The target is the lysozyme inhibitor LprI-like N-terminal domain-containing protein from Enterobacterales.

Target sequence: MKLFSVLSFFIILISASDKDKKNTNEIIEKCMNIKYSPDVIDCMMKKEKETKKAYNKEFEAYLKSELNQDEISRDKESFTKLAREAKEGWDLYSENECLAEAASYEKNNDGYNATYNICLIEKNTQRINYYKEHKH

Starting minibinder: GPEEILAELARKMARIAPPSKALGKAIVVRQVALADDPADLRRVARELPRFLGNISEEDREELLEIMLRYGEARDRARRRARRR

A model of the two together, with the target as the first chain:
């Protein structure tokens, strides 16, 4: 394996991460402008649910777009199975990473809930952008 | 002016709470900026442990003092802006 190939891969991932953070910040700013802190937390929870729903919808659109390609040799059943397994893996990874990020707070206090949900909003946004960019 | 006092608040919180609580500190700063009166600021000070973790009563009182100074400076600046 050549070093240049590995470095190019990491550079591309860093650029995608910056776009995803900008999108997440725009979502979060709406919540940050709410005067009462319990309502700020509720807003972040609602935004997580909205981006999760959008993420699931975008996955199904991505899957349908890929299965409609004219490439006859493509194994559609194997692709569908592996794509769903990859999504399950992303869901597990996202849950564990965001719980770990929130772990500096006591479980279920406002700082914990805010950190956990904003982390998930960022993860949901990353995969939405990934699916949009990789549609054929 | 009021912006310098908000920066003082942020620096004090950075000394009190670790970098892992950056979001909690940001929420506190925004809640202070959105406060309308001293009662709002006293509420934010009561909520500080929910966003910064356990802090000493001395630290909480110092943060509240900075918040109240911010509120007074902001009110003075707004009065001056209306008269210009």
């Amino acid at each position: 394996m050549k070093l240049f190939s590995v470095l190019s891969f990491f550079i591309i991932l860093i650029s995608a991460s910056d776009k995803d953070k900008k999108n997440t910040n725009e979502i979060i700013e709406k919540c940050m402008n709410i005067k009462y802190s319990p309502d700020v937390i509720d807003c972040m929870m609602k935004k997580e649910k909205e981006t999760k729903k959008a993420y699931n919808k975008e996955f199904e659109a991505y899957l349908k777009s890929e299965l409609n390609q004219d490439e006859i040799s493509r194994d559609k059943e194997s692709f569908t199975k592996l794509a769903r397994e990859a999504k399950e893996g992303w869901d597990l990874y996202s849950e564990n990473e965001c719980l770990a990020e929130a772990a500096s707070y006591e479980k279920n206090n406002d700082g914990y809930n805010a950190t956990y949900n904003i982390c998930l909003i960022e993860k949901n946004t990353q995969r939405i952008n990934y699916y949009k960019e990789h549609k054929h | 002016g009021p912006e310098e006092i908000l920066a003082e608040l942020a620096r004090k919180m950075a000394r009190i709470a670790p970098p892992s609580k950056a979001l909690g500190k940001a929420i506190v700063v925004r809640q202070v900026a959105l406060a309308d009166d001293p009662a709002d600021l006293r509420r934010v000070a009561r909520e500080l442990p929910r966003f910064l973790g356990n802090i000493s009563e001395e630290d909480r009182e110092e943060l509240l003092e900075i918040m109240l100074r911010y509120g007074e400076a902001r009110d003075r600046a707004r009065r001056r802006a209306r008269r210009r």

All structures and outcomes here are computed rather than measured, so real binding may differ.

## Step 1: Q31S

Following Q31S, in binder helix 2, the predicted complex is far less stable. Q31 hydrogen-bonds to the target backbone at I34 and K35 and rests against S37. Serine is probably too short to reach, and no reliable pose emerges. The starting design remains the baseline.

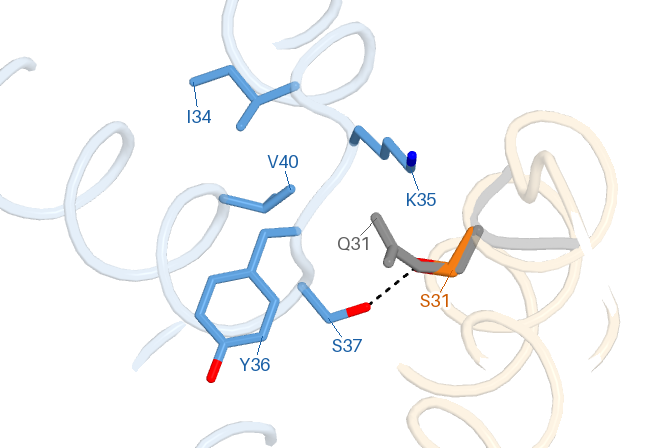
Q31S, with the old side chain gray, the new one orange and target residues I34, K35, Y36, S37 and V40 blue. Each close-up shows one of several predicted models, with close polar atoms joined by dashes; the description keeps to bonds found in a majority of the models.

## Step 2: R30K

Scoring R30K, also in helix 2, suggests roughly unchanged binding. Lysine keeps arginine's packing against target M32 and its hydrogen bond to N33, but loses the salt bridge to E29, which therefore seems dispensable. The baseline keeps R30.

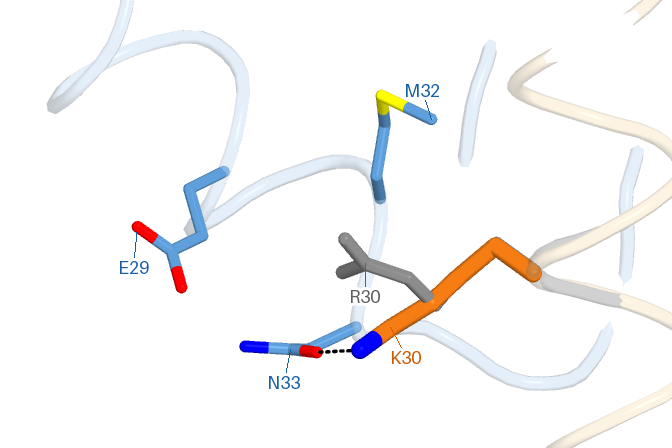
R30K beside target E29, M32 and N33.

## Step 3: D36Q

For this binder, the loop replacement D36Q is predicted to hinder binding and is dropped. A salt bridge to target K35 becomes a hydrogen bond, suggesting that the negative charge matters.

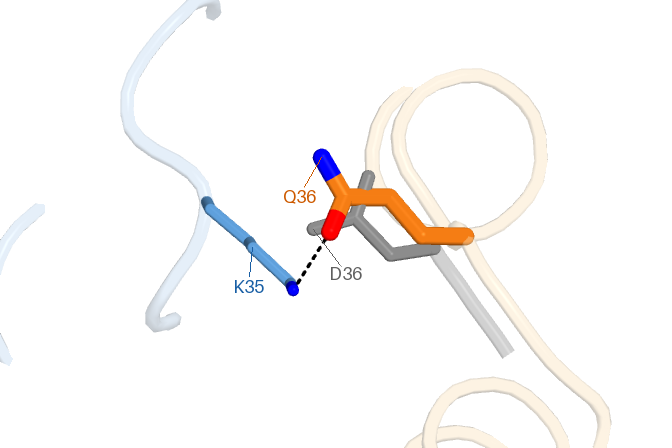
D36Q with target K35.

## Step 4: I27L

Following I27L, the modelled complex is less stable, so I27 stays. This helix 2 isoleucine sits against target M32, whereas the leucine variant cannot be placed with confidence. Both are hydrophobic, so the difference may lie in where they branch.

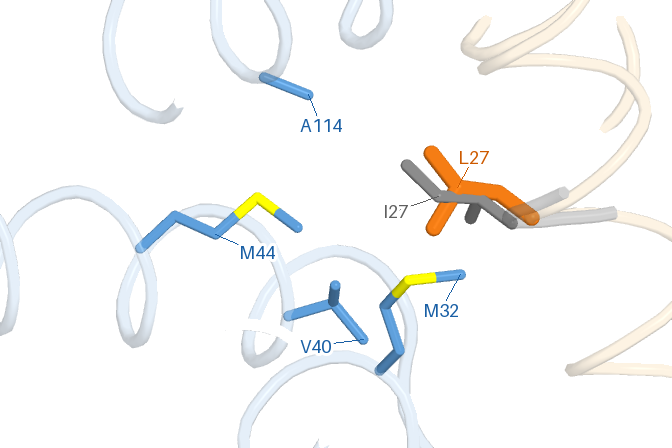
I27L among target M32, V40, M44 and A114.

## Step 5: R43Q

Scoring R43Q, in helix 3, suggests poorer binding, and it is rejected. Arginine only grazes target K35 and S37, and glutamine makes no lasting contact. Such faint contacts do little to explain the decline.

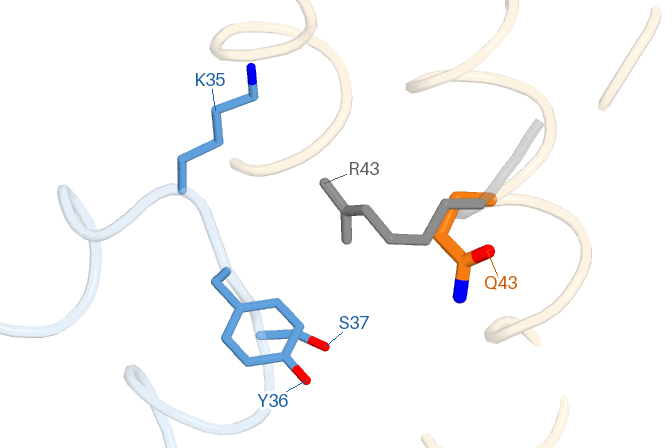
R43Q near target K35, Y36 and S37.

## Step 6: A26W/P49Q

Together, A26W/P49Q are expected to hinder binding, and neither is kept. In helix 2, A26 just brushes target M32, while tryptophan lies against F10, I28 and M32. Position 49, in helix 3, skims target N109 either way. The added packing does not explain the loss, and either replacement could be responsible.

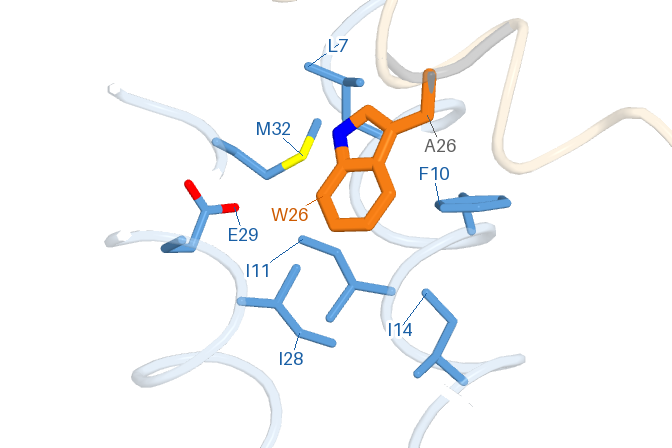
A26W near target F10, I28 and M32, with the old binder laid onto the new pose.

## Step 7: Q31H

Following Q31H, the computed complex is much less stable, and Q31 stays. The variant has no dependable pose. Histidine can form hydrogen bonds, but its rigid ring probably cannot match glutamine's fit to the target backbone at I34 and K35.

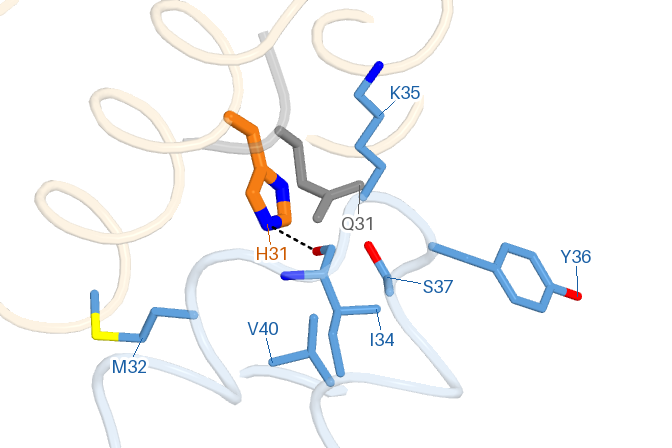
Q31H beside target I34, K35, Y36 and S37.

## Step 8: K21R

Scoring K21R suggests better binding, making this the new baseline. From a binder loop, lysine simply leans on target Y105. Arginine packs against both S104 and Y105 and hydrogen-bonds to the S104 backbone, while its own backbone bonds to Y105. These extra links plausibly anchor the loop.

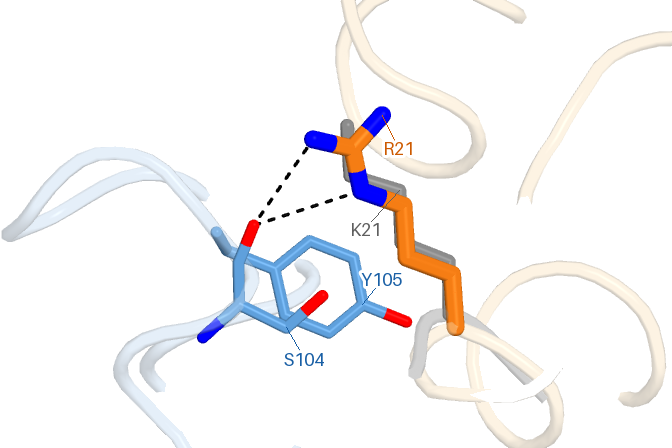
K21R with target S104 and Y105, the old binder overlaid on the new pose.

## Step 9: A7E/F51L

For this binder, A7E/F51L is predicted to help binding, and both join the baseline. Position 7, in helix 1, has no persistent target contact before or after. In helix 3, F51 rests against target S37 and D110. Leucine keeps the S37 contact, and its backbone hydrogen-bonds to target Y105. A smaller side chain may settle in more easily, but neither replacement is tested alone.

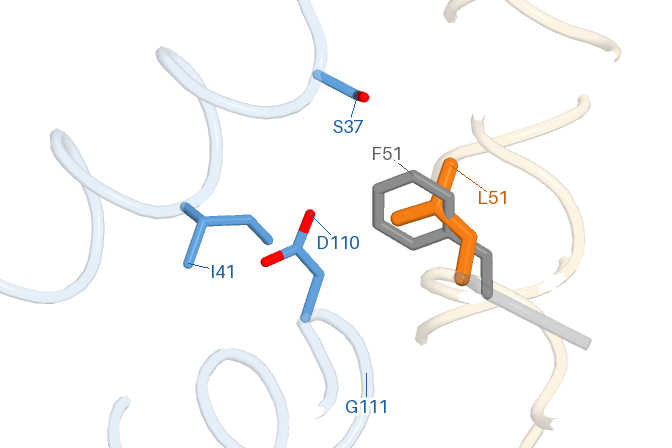
F51L among target S37, I41, D110 and G111.

## Step 10: L34P

Following L34P, the predicted complex is far less stable, so L34 stays. This helix 2 leucine packs against target N33, and with proline no convincing pose is found. Proline lacks a backbone NH and may distort the helix, besides removing leucine's packing.

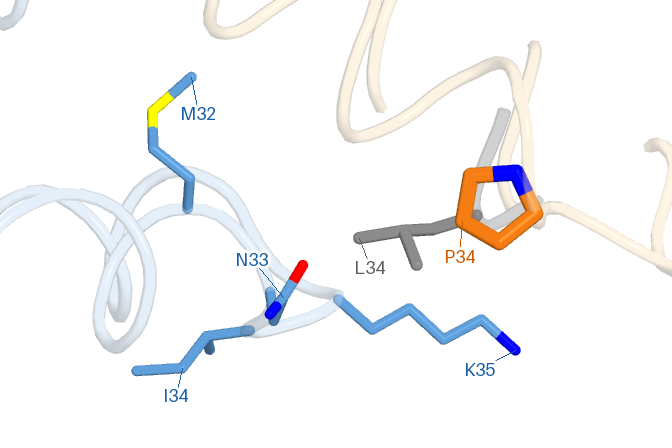
L34P laid onto the earlier pose, beside target M32, N33, I34 and K35.

## Step 11: L23R/R30D

Scoring L23R/R30D, both in helix 2, suggests much poorer binding, and the pair is discarded. The variant's placement is uncertain, leaving the old contacts as clues. Arginine brings charge to where L23 meets the hydrophobic target residues A114 and I118, while aspartate could repel R30's former partner, target E29. Either or both may be to blame.

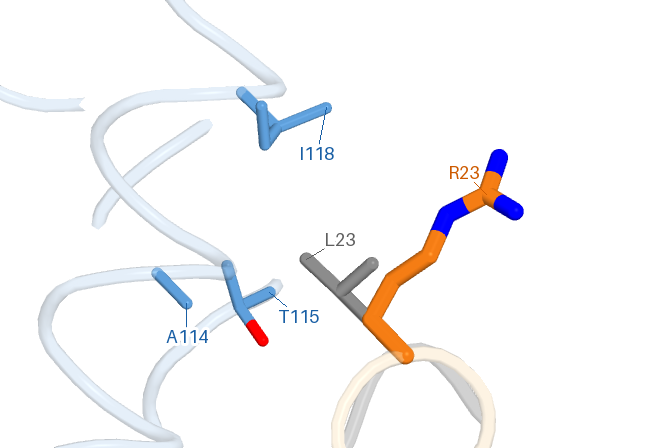
L23R laid onto the earlier pose, near target A114, T115 and I118.

## Step 12: R50P

In helix 3, R50P is expected to hinder binding and is not kept. Proline preserves packing against target D110 and a backbone hydrogen bond with G111, but loses arginine's salt bridge to D110 and backbone bonds to N109 and D110. Contacts around binder Q31 and L34 shift, and binder R21 and G24 lose their backbone bonds to target Y105. Proline's constrained backbone may be disturbing the wider fit.

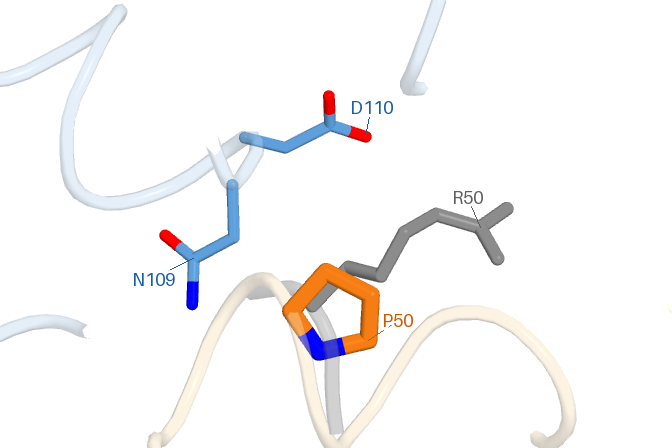
R50P with target N109 and D110.

## Step 13: R50Q

Following R50Q, the modelled complex is more stable, and the baseline adopts it. Glutamine also gives up the salt bridge, but packs against target N109 and D110, hydrogen-bonds to the D110 backbone and retains the G111 bond.

As with proline, binder Q31 trades a hydrogen bond from the target's K35 backbone to Y36, and binder L34 gains contact with K35, so those shifts alone cannot explain the gain. Although binder P49 loses a bond to target N109, the bonds to Y105 survive, which may help set glutamine apart.

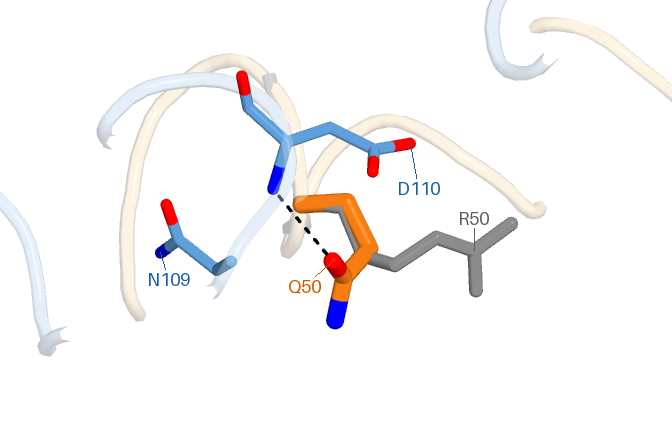
R50Q with target N109 and D110.

## Step 14: L34V

Scoring L34V suggests far poorer binding, and it is rejected. Leucine now spans target N33 and K35, while the shorter valine keeps only K35. Binder Q31 also loses its hold on target Y36, and binder L51 on S37, hinting that leucine helps seat both helices.

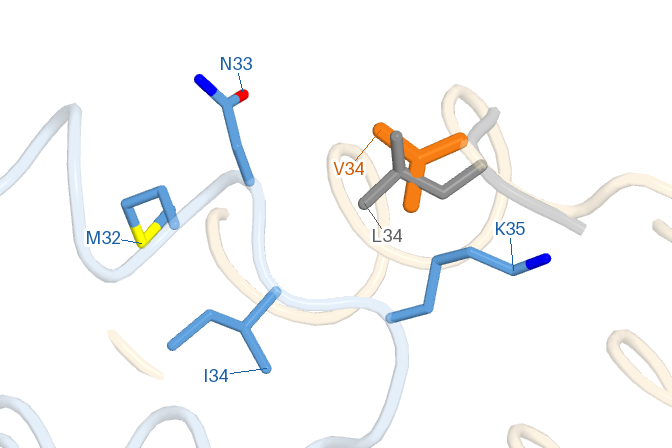
L34V beside target M32, N33, I34 and K35.

## Step 15: L23K

For this binder, L23K is predicted to hinder binding severely, so L23 stays. Leucine covers target A114 and I118, whereas lysine yields no trustworthy pose. With R30 intact this time, the result points more directly to a patch that tolerates positive charge poorly.

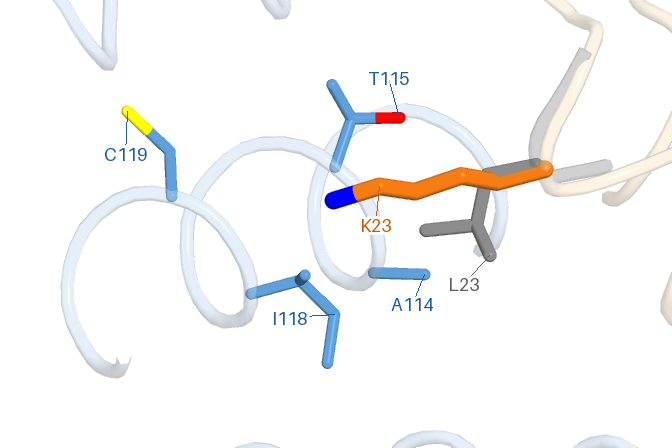
L23K laid onto the earlier pose, near target A114, T115, I118 and C119.

## Step 16: L34F

Following L34F, the computed complex is less stable, and the baseline is unchanged. Phenylalanine adds target I34 to leucine's contacts with N33 and K35, and binder Q31 regains its bond to the K35 backbone. However, binder L51 loses contact with target S37, so the bulky ring may compromise the fit elsewhere.

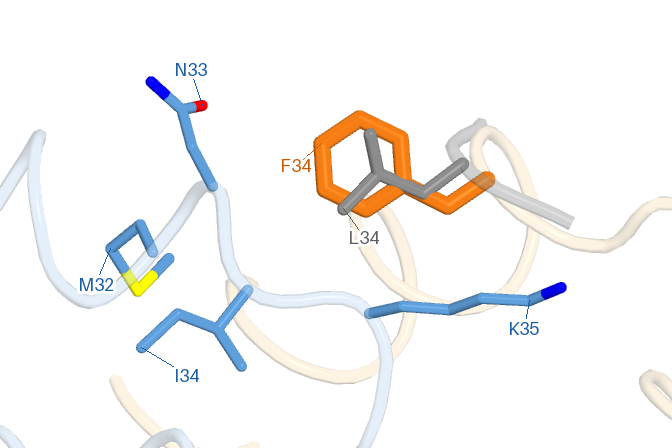
L34F beside target M32, N33, I34 and K35.

## Step 17: L52F

Scoring L52F, in helix 3, suggests poorer binding, and it is dropped. Leucine grazes target Y105, and phenylalanine only brushes Y105 and N109. Elsewhere, binder Q31 loses its hydrogen bond to target Y36, while binder E47 and Q50 gain bonds to S37 and D110, respectively. These mixed changes offer no clear explanation.

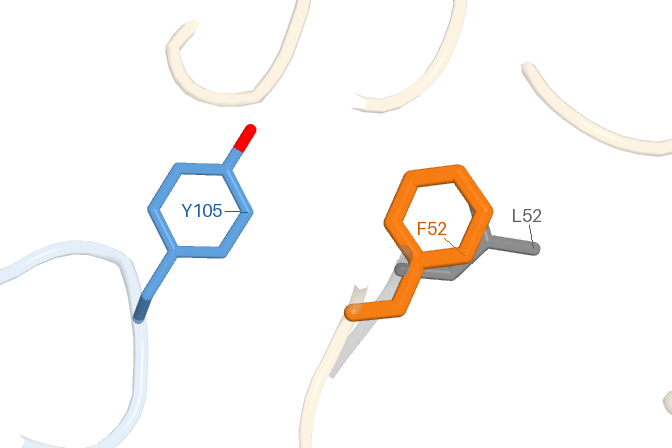
L52F near target Y105.

## The final design

The best design comes from step 13 and carries A7E/K21R/R50Q/F51L. It is predicted to bind far better than the starting design, with a confidently modelled interface.

Final sequence: GPEEILEELARKMARIAPPSRALGKAIVVRQVALADDPADLRRVARELPQLLGNISEEDREELLEIMLRYGEARDRARRRARRR

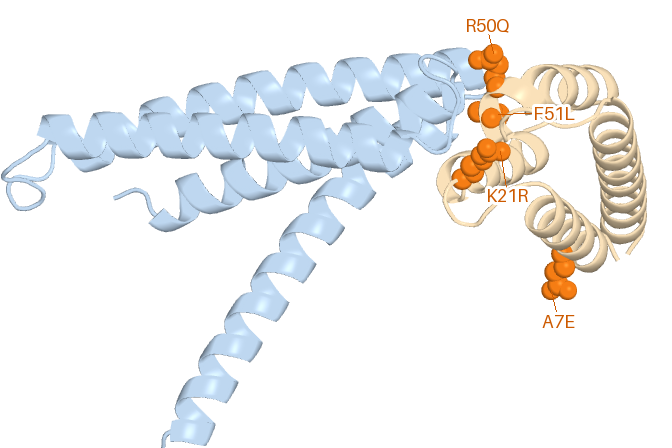
The final complex, with the target pale blue, the binder pale orange and side chains that differ from the start as orange spheres.

## What this target wants

The predictions favor a closely fitted helix 2. Binder L23 covers hydrophobic target A114 and I118, I27 meets target M32, and L34 spans target N33 and K35. Binder Q31 supplies an amide that reaches the target backbone around Y36. Binder position 30 accepts arginine or lysine.

Around that helix, they favor arginine at binder position 21 for target S104 and Y105, a negative charge at 36 for target K35, and glutamine at 50 for target N109 and D110. Binder R43 and L52 are worth keeping, while E7 and L51 are supported only as a pair.

The largest predicted penalties from single replacements come with serine or histidine at 31, proline or valine at 34, and lysine at 23. The models also disfavor leucine at 27, proline at 50 and phenylalanine at 34 or 52. Side-chain shape and hydrogen bonds to the target backbone appear to matter more here than added bulk.